Q: The target is a methyltransferase small domain-containing protein from unclassified Bacteroidota.

Target sequence: MSRHKTDTRPFLFKQFGLSHHQSTMKVGIDATLLGIWADVSGVNMALDIGTGSGVIAMLLASRGVSEIDAIDIDRLSISEANENFSTSPFSKQLHAYHQSLEDFGKQQTKKYDLIVSNPPFFDHHFLATDERINNARHTRTLTHGDLIRISKTLLQDHGRLCVVLPYSASVNFKLEAQKNKFILRRQLLVFPKRGLPPNRINMEFSFDASLECQHELLAIREEDETYSNQFKQWVSGFYLE

Starting minibinder: MIEDLADLFDLDDEEVRKQVKYRFGLKLNDKQIKIYNKFKKIAEKVEDEDLKEALAIGFIAVVTFMVDYEIIKEEGE

This is the structural model for those sequences.
């Protein structure tokens, strides 16, 4: 049976609770799957770009990452992330900053082992049309190129960039990443339901040219709208449900 | 290592399999190599470097979607 997408109840993870405000930020499957799927091997320091409620950062902390910096341009999101961080068992590992990536990159001397992002918008055509509203945010919303370029300056040589995007953005993102010498190491095609086209892609990039790219598939639901066994297995180590 | 994406069209079949796998994580099959060679023939007639680059982008987009959907079909899903 189909489930309503407007379920606003707090998510309970095995190691932390997560509060989110219904109107601004909600925990999505995209952020949760990215936080579970990202490779944390050898990761001491990570950066979460566009952290929202902080769910990816907290998932990384629960998986043993020693220090996570989390940034967002939205002040309400950072306030919520700080609340979630402070009430979690990982509060000393998690640091939130109300900054754009561009400003953060100019001020930081740190280098990261892992950068993750579930970014809200990258497309400059959307910037031109709707940012006429008071926010005037077209200068504060990241392009794919800016995300990639600035992340390169913030990564260690062994570091990795890990993102989730609409599947329709995959080719453009891969072309921009290749311009910056990023090498695709893993990708995950995410299907909202078996039998439908993919709607999301997770991608992991590094600078290591010697490795083959791994291609993975995940259907969240079966054709009958029940959660797939694969999805349930992936989230079972993290969700209380 | 190639610098510009249009430099893909200077490669032979073995080299293009290697570079595309290396840069984009795509394992080209024989059908996709035939598509490469069709793009290459067009590129050989183009002198404008911006048009060659656009052709290379088009090739990568085509084979990206082909490989993704062939993997989907092979997994039976």
């Amino acid at each position: 049976m189909s489930r309503h997408k407007t379920d606003t109840r707090p998510f309970l993870f095995k190691q932390f609770g997560l509060s989110h405000h219904q109107s601004t930020m909600k925990v999505g499957i995209d952020a949760t799957l990215l936080g579970i799927w990202a490779d944390v091997s050898g990761v001491n320091m990570a950066l979460d770009i566009g952290t929202g409620s902080g769910v990816i950062a907290m998932l990384l902390a629960s998986r043993g990452v020693s220090e996570i910096d989390a940034i967002d341009i939205d002040r309400l999101s950072i306030s919520e992330a700080n609340e979630n961080f402070s009430t979690s068992p990982f509060s000393k590992q998690l640091h939130a900053y109300h900054q754009s990536l561009e400003d953060f990159g100019k001020q930081q001397t740190k280098k990261y082992d892992l950068i993750v992002s579930n970014p809200p918008f990258f497309d400059h055509h959307f910037l031109a049309t709707d940012e006429r509203i008071n926010n005037a945010r077209h200068t504060r919303t990241l392009t794919h190129g800016d995300l990639i370029r600035i992340s390169k300056t913030l990564l260690q040589d062994h570091g990795r960039l890990c993102v989730v995007l609409p599947y329709s953005a995959s080719v453009n993102f891969k072309l921009e990443a290749q311009k910056n010498k990023f090498i695709l190491r893993r990708q995950l095609l995410v299907f909202p339901k078996r039998g439908l086209p993919p709607n999301r892609i997770n991608m992991e990039f590094s600078f290591d040219a010697s490795l083959e790219c791994q291609h993975e598939l995940l259907a969240i639901r079966e054709e009958d709208e029940t959660y797939s066994n694969q999805f349930k297995q992936w989230v079972s180590g993290f969700y209380l449900e | 290592m190639i610098e510009d994406l249009a430099d893909l069209f200077d490669l032979d079949d073995e080299e293009v399999r290697k570079q595309v796998k290396y840069r984009f994580g795509l394992k080209l099959n024989d059908k996709q190599i035939k598509i490469y060679n069709k793009f290459k023939k067009i590129a050989e007639k183009v002198e404008d470097e911006d048009l060659k680059e656009a052709l290379a982008i088009g090739f990568i987009a085509v084979v990206t979607f082909m490989v993704d959907y062939e993997i989907i079909k092979e997994e039976g899903e």

A: Every structure and binding outcome here comes from a computational prediction, not a measurement.

Q: Is the binder mutation D68W a gain, a loss or neutral for binding?

A: A large predicted loss. In the starting design, D68 on binder helix 4 hydrogen-bonds to the target's Y167 and Q187 and rests against Y167 and L189. With tryptophan there, the binder has no reliable placement. A bulky ring probably cannot replace a small carboxylate that accepts hydrogen bonds. The start remains the incumbent, the best design so far.

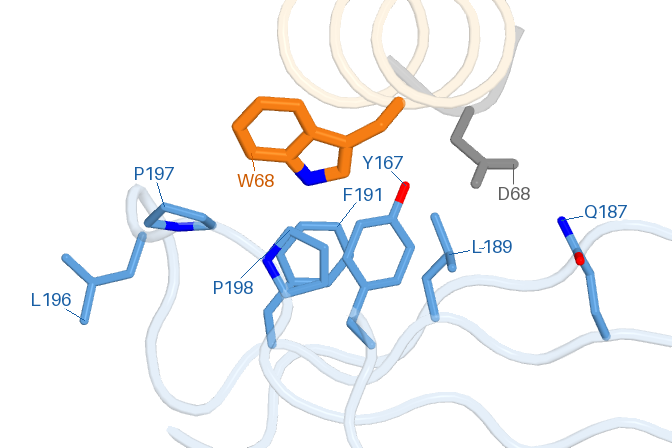
D68W, with the old side chain gray, the new one orange and target residues, including Y167, Q187 and L189, blue. Here and below, any dashes link polar atoms that lie close in one sampled model; the text follows the consensus of the predictions, so the two can differ.

Q: Any binding penalty from Y22R?

A: None predicted, and no bonus either, so Y22 stays. This helix 2 tyrosine lies against the target's I183 and A209, while arginine keeps only A209. Binder K21 also stops packing against target E212, and binder G25 loses its backbone hydrogen bond to target H215. The contacts don't explain why these losses cost so little.

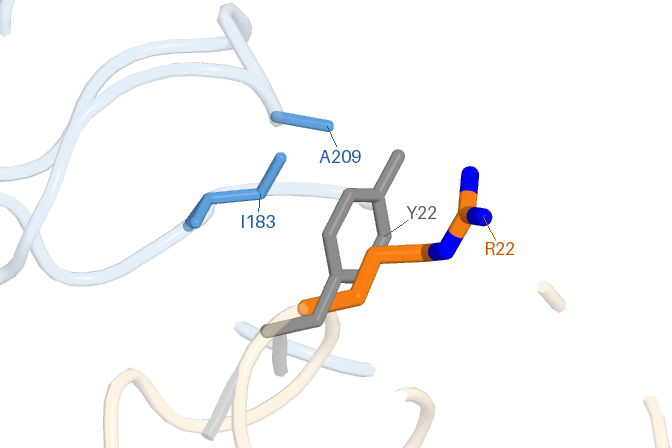
Y22R beside target I183 and A209.

Q: Could R23W weaken the interaction with the target?

A: Unlikely; it is predicted to strengthen it, and this mutant becomes the incumbent. From helix 2, arginine touches only the target's Q178, whereas tryptophan also reaches K181, F182 and I183. A flat aromatic ring probably covers the nonpolar parts of this patch better than a flexible, charged chain.

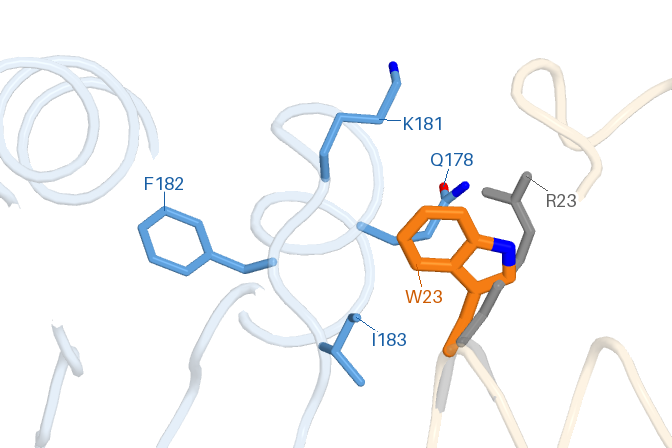
R23W with target Q178, K181, F182 and I183.

Q: I'm worried I72K might wreck binding. Should I be?

A: Yes, binding is predicted to worsen sharply. I72 on helix 4 sits against the target's L189, F191 and P198, and the lysine mutant finds no convincing docking position. The likely cause is the cost of burying a charge in a hydrophobic patch. I72 stays.

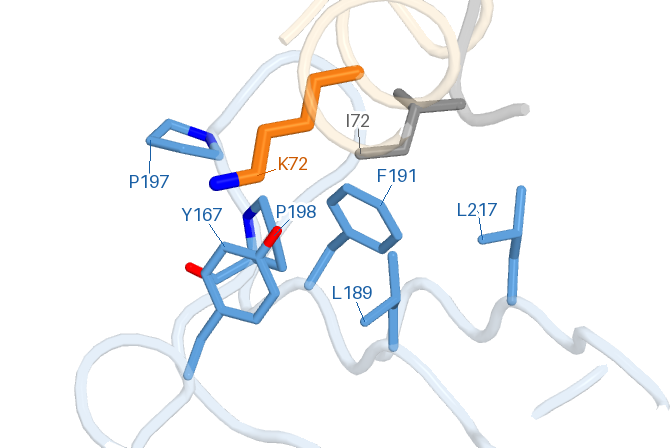
I72K laid onto the earlier design's pose, near target L189, F191 and P198.

Q: Characterise the binding outcome of I71W.

A: Impaired binding, as modelled, so the incumbent stands. I71 on helix 4 meets H215 and L217 on a target strand. Tryptophan keeps both and adds E216, so the contacts alone don't explain the drop. The ring may be too bulky to sit comfortably there.

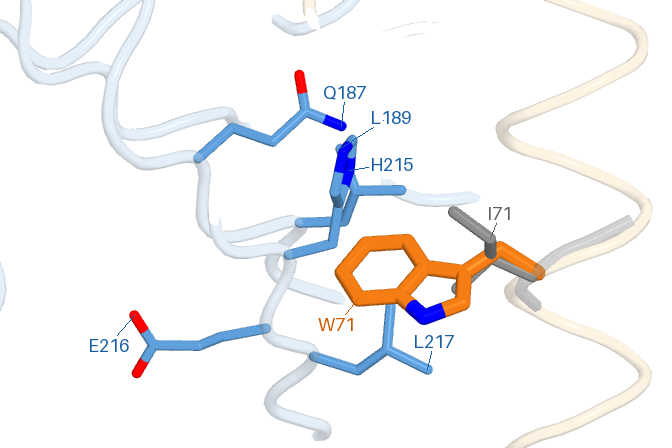
I71W with target H215, E216 and L217.

Q: Does E53K make the binder–target association less stable?

A: No, predicted stability is about the same. E53 on helix 4 only grazes the target's K179, and lysine makes no lasting contact. The position seems too peripheral for a charge reversal to matter, and the mutation is not kept.

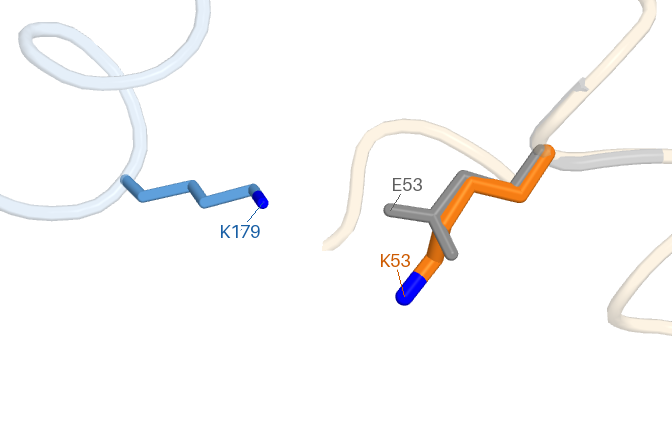
E53K near target K179.

Q: Would you label W23Y a gain, a loss or neutral?

A: Neutral in the prediction, so W23 stays. Tyrosine keeps the target's Q178 and K181 but gives up F182 and I183, while binder I2 gains a backbone hydrogen bond to K181. Both rings reach Q178 and K181, which suggests that aromatic cover there is what counts.

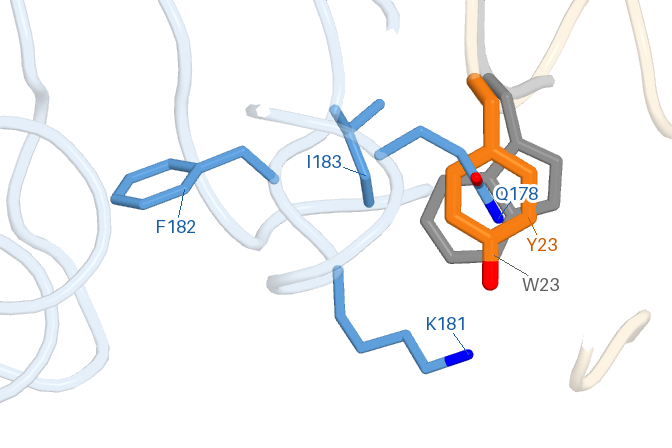
W23Y with target Q178, K181, F182 and I183.

Q: Does E75K carry a binding penalty?

A: No, it's a predicted bonus, and this mutant, which also carries R23W, is the new incumbent. Both side chains lean on target L217 from helix 4. Lysine adds a hydrogen bond to the backbone of target H215, though binder I71 loses touch with L217. The benefit could come from shedding the glutamate rather than from the new bond, and this mutant cannot separate the two.

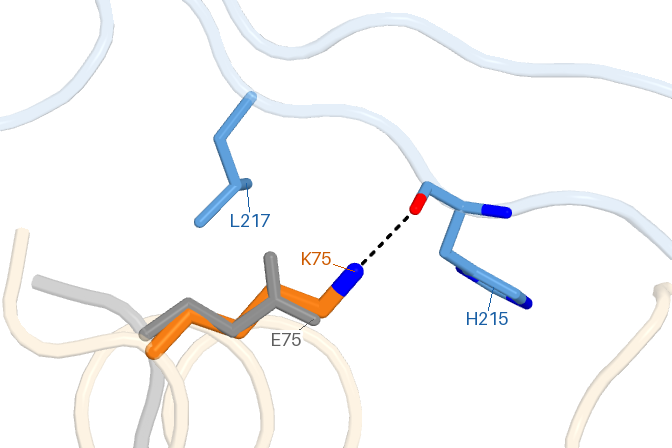
E75K beside target H215 and L217.

Q: Could I60Y weaken the interaction?

A: Yes, it is expected to, so I60 stays. Either residue contacts L175 on a target helix from binder helix 4, and in the mutant binder L5 reaches L175 too. Nothing in those contacts accounts for the loss, although tyrosine's rigid, polar-tipped ring may fit poorly against leucine.

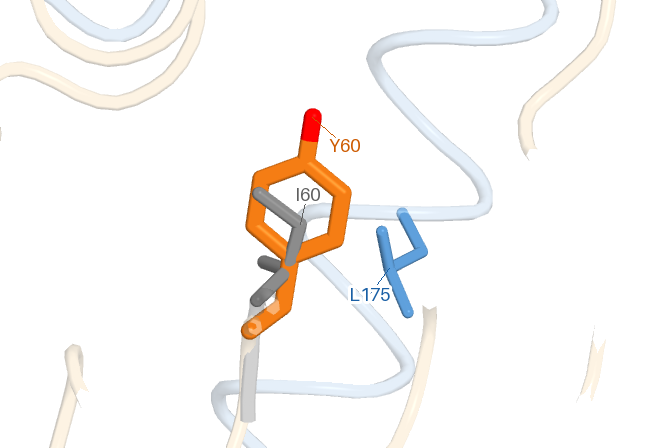
I60Y next to target L175.

Q: Should I worry that D68L might wreck binding?

A: Yes, predicted binding is far worse, and no dependable binding arrangement emerges. Leucine is close to aspartate in shape but cannot hydrogen-bond to the target's Y167 and Q187. That suggests the position needs polar chemistry as well as a suitable size. D68 stays.

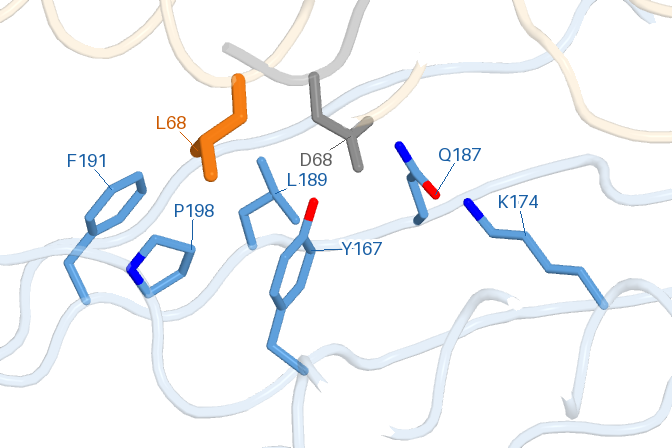
D68L among target Y167, Q187 and L189.

Q: How would you characterise binding with D68A?

A: Severely impaired in the prediction, so the incumbent holds. The binder docks differently, with A68 against the target's F191 and G195 and a backbone-to-backbone hydrogen bond to G195. Large, medium and small replacements all fare badly, which points to aspartate's hydrogen bonds with Y167 and Q187 as an anchor.

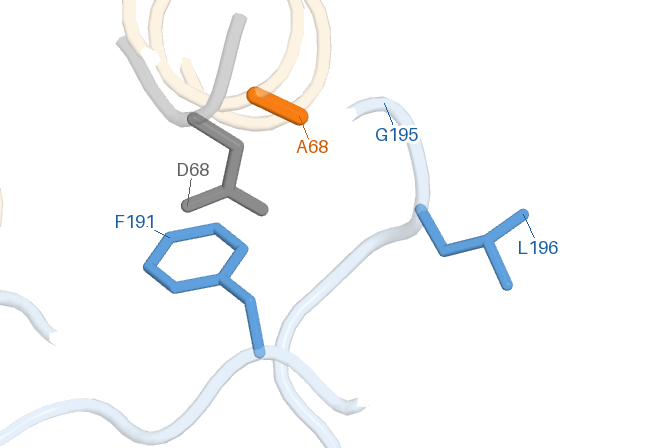
D68A with the old binder laid onto the new pose, near target F191, G195 and L196.

Q: Does K75M make the association less stable?

A: No, computed stability hardly changes, and K75 stays. Methionine keeps the contact with target L217 but loses the hydrogen bond to the H215 backbone. That bond therefore looks dispensable, and the earlier gain more likely reflects removing a negative charge while keeping a long side chain against L217.

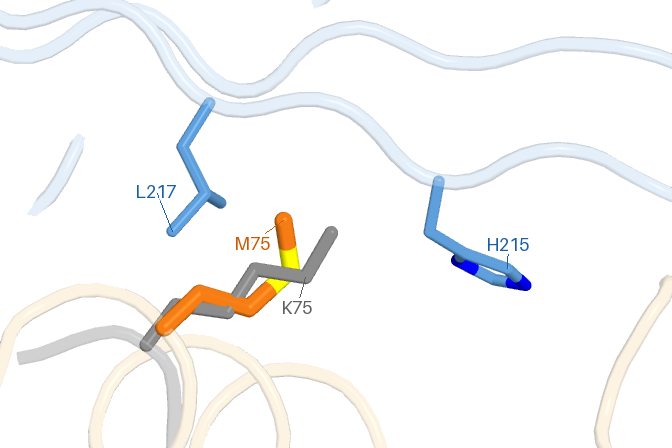
K75M beside target H215 and L217.

Q: Gain, loss or neutral for I60M?

A: Neutral, as modelled, so I60 is retained. Methionine still meets the target's L175, while binder L5 picks up L175 and binder I2 picks up target Q178. A flexible, nonpolar chain seems to fit here more easily than tyrosine does.

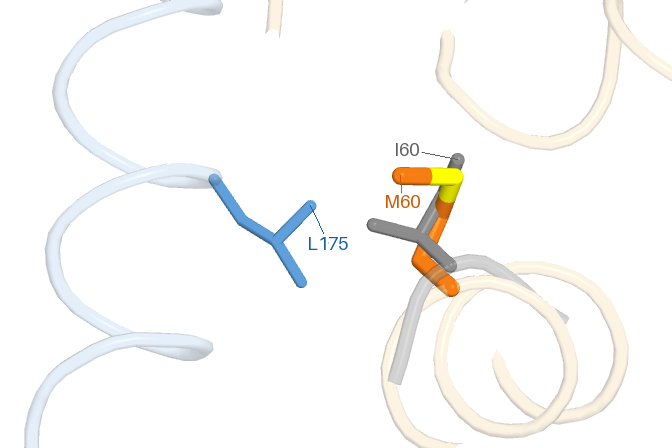
I60M next to target L175.

Q: Any binding penalty from F24I?

A: Yes, a heavy predicted penalty. F24 on helix 2 nestles against K174, L175 and Q178 on a target helix. With isoleucine, the binder shifts to another pose, where residue 24 makes a backbone hydrogen bond to target Y167. Being hydrophobic is apparently not enough, and the ring's reach and flat shape probably matter. F24 stays.

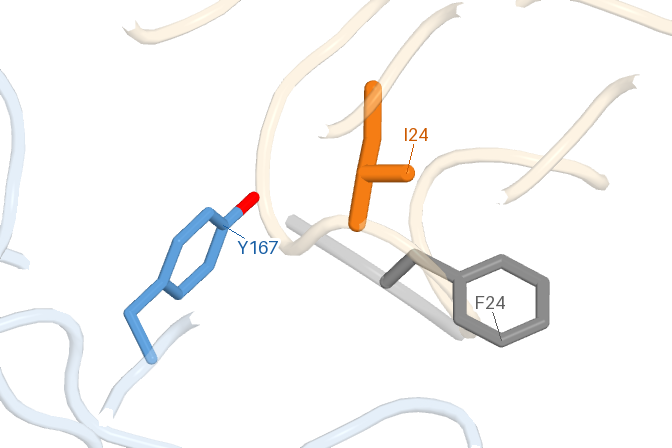
F24I with the old binder laid onto the new pose, near target Y167.

Q: Could E77N weaken the interaction?

A: Unlikely; predicted binding stays similar, and E77 is kept. In the binder's terminal loop, glutamate touches the target's F191 and L217 and forms a salt bridge with R194. Asparagine keeps only F191 of these and hydrogen-bonds to the backbone of target L196. One polar contact may compensate for the other.

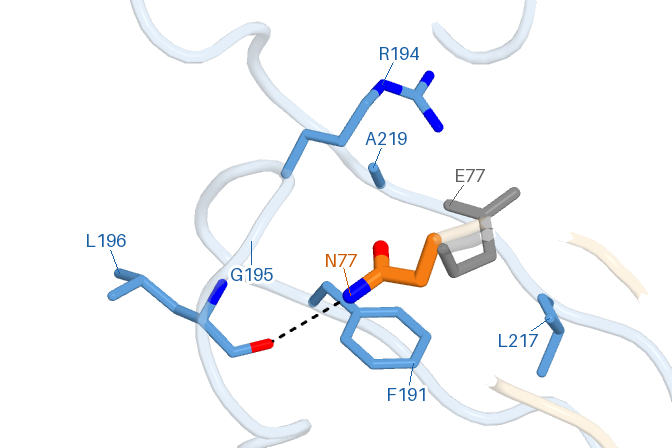
E77N with target F191, R194, L196 and L217.

Q: Which design comes out best overall?

A: The one carrying R23W and E75K. It is predicted to bind far better than the start, with a confidently modelled interface.

Its sequence: MIEDLADLFDLDDEEVRKQVKYWFGLKLNDKQIKIYNKFKKIAEKVEDEDLKEALAIGFIAVVTFMVDYEIIKEKGE

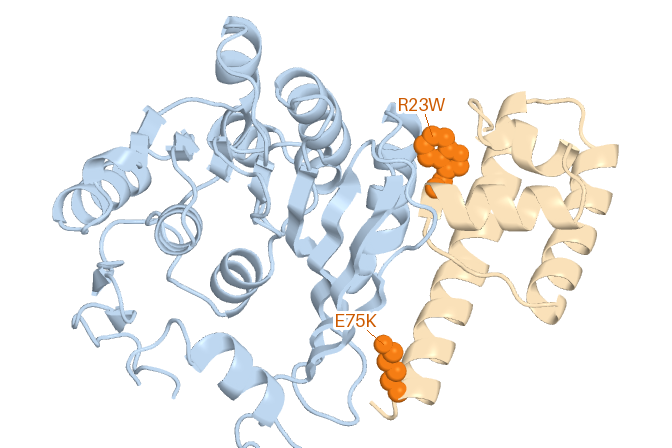
The whole final complex, with the target pale blue, the binder pale orange and the side chains of W23 and K75 as orange spheres.

Q: What does this target want from a binder?

A: The predictions favor three binder anchors: aspartate at 68 to hydrogen-bond with the target's Y167 and Q187, phenylalanine at 24 against K174, L175 and Q178, and a hydrophobic residue like isoleucine at 72 on L189, F191 and P198. Around these, they favor an aromatic ring at 23 over the target's Q178 and K181, lysine or methionine at 75 along L217, and isoleucine or methionine at 60 beside L175. Binder positions 22, 53 and 77 each tolerate the one substitution tried.

They disfavor nonpolar replacements for D68, lysine at 72 and isoleucine at 24 most strongly, followed by bulky rings at 60 or 71 and glutamate at 75. Touching more target residues does not by itself improve predicted binding, so each side chain's shape and polarity need to suit the patch it faces.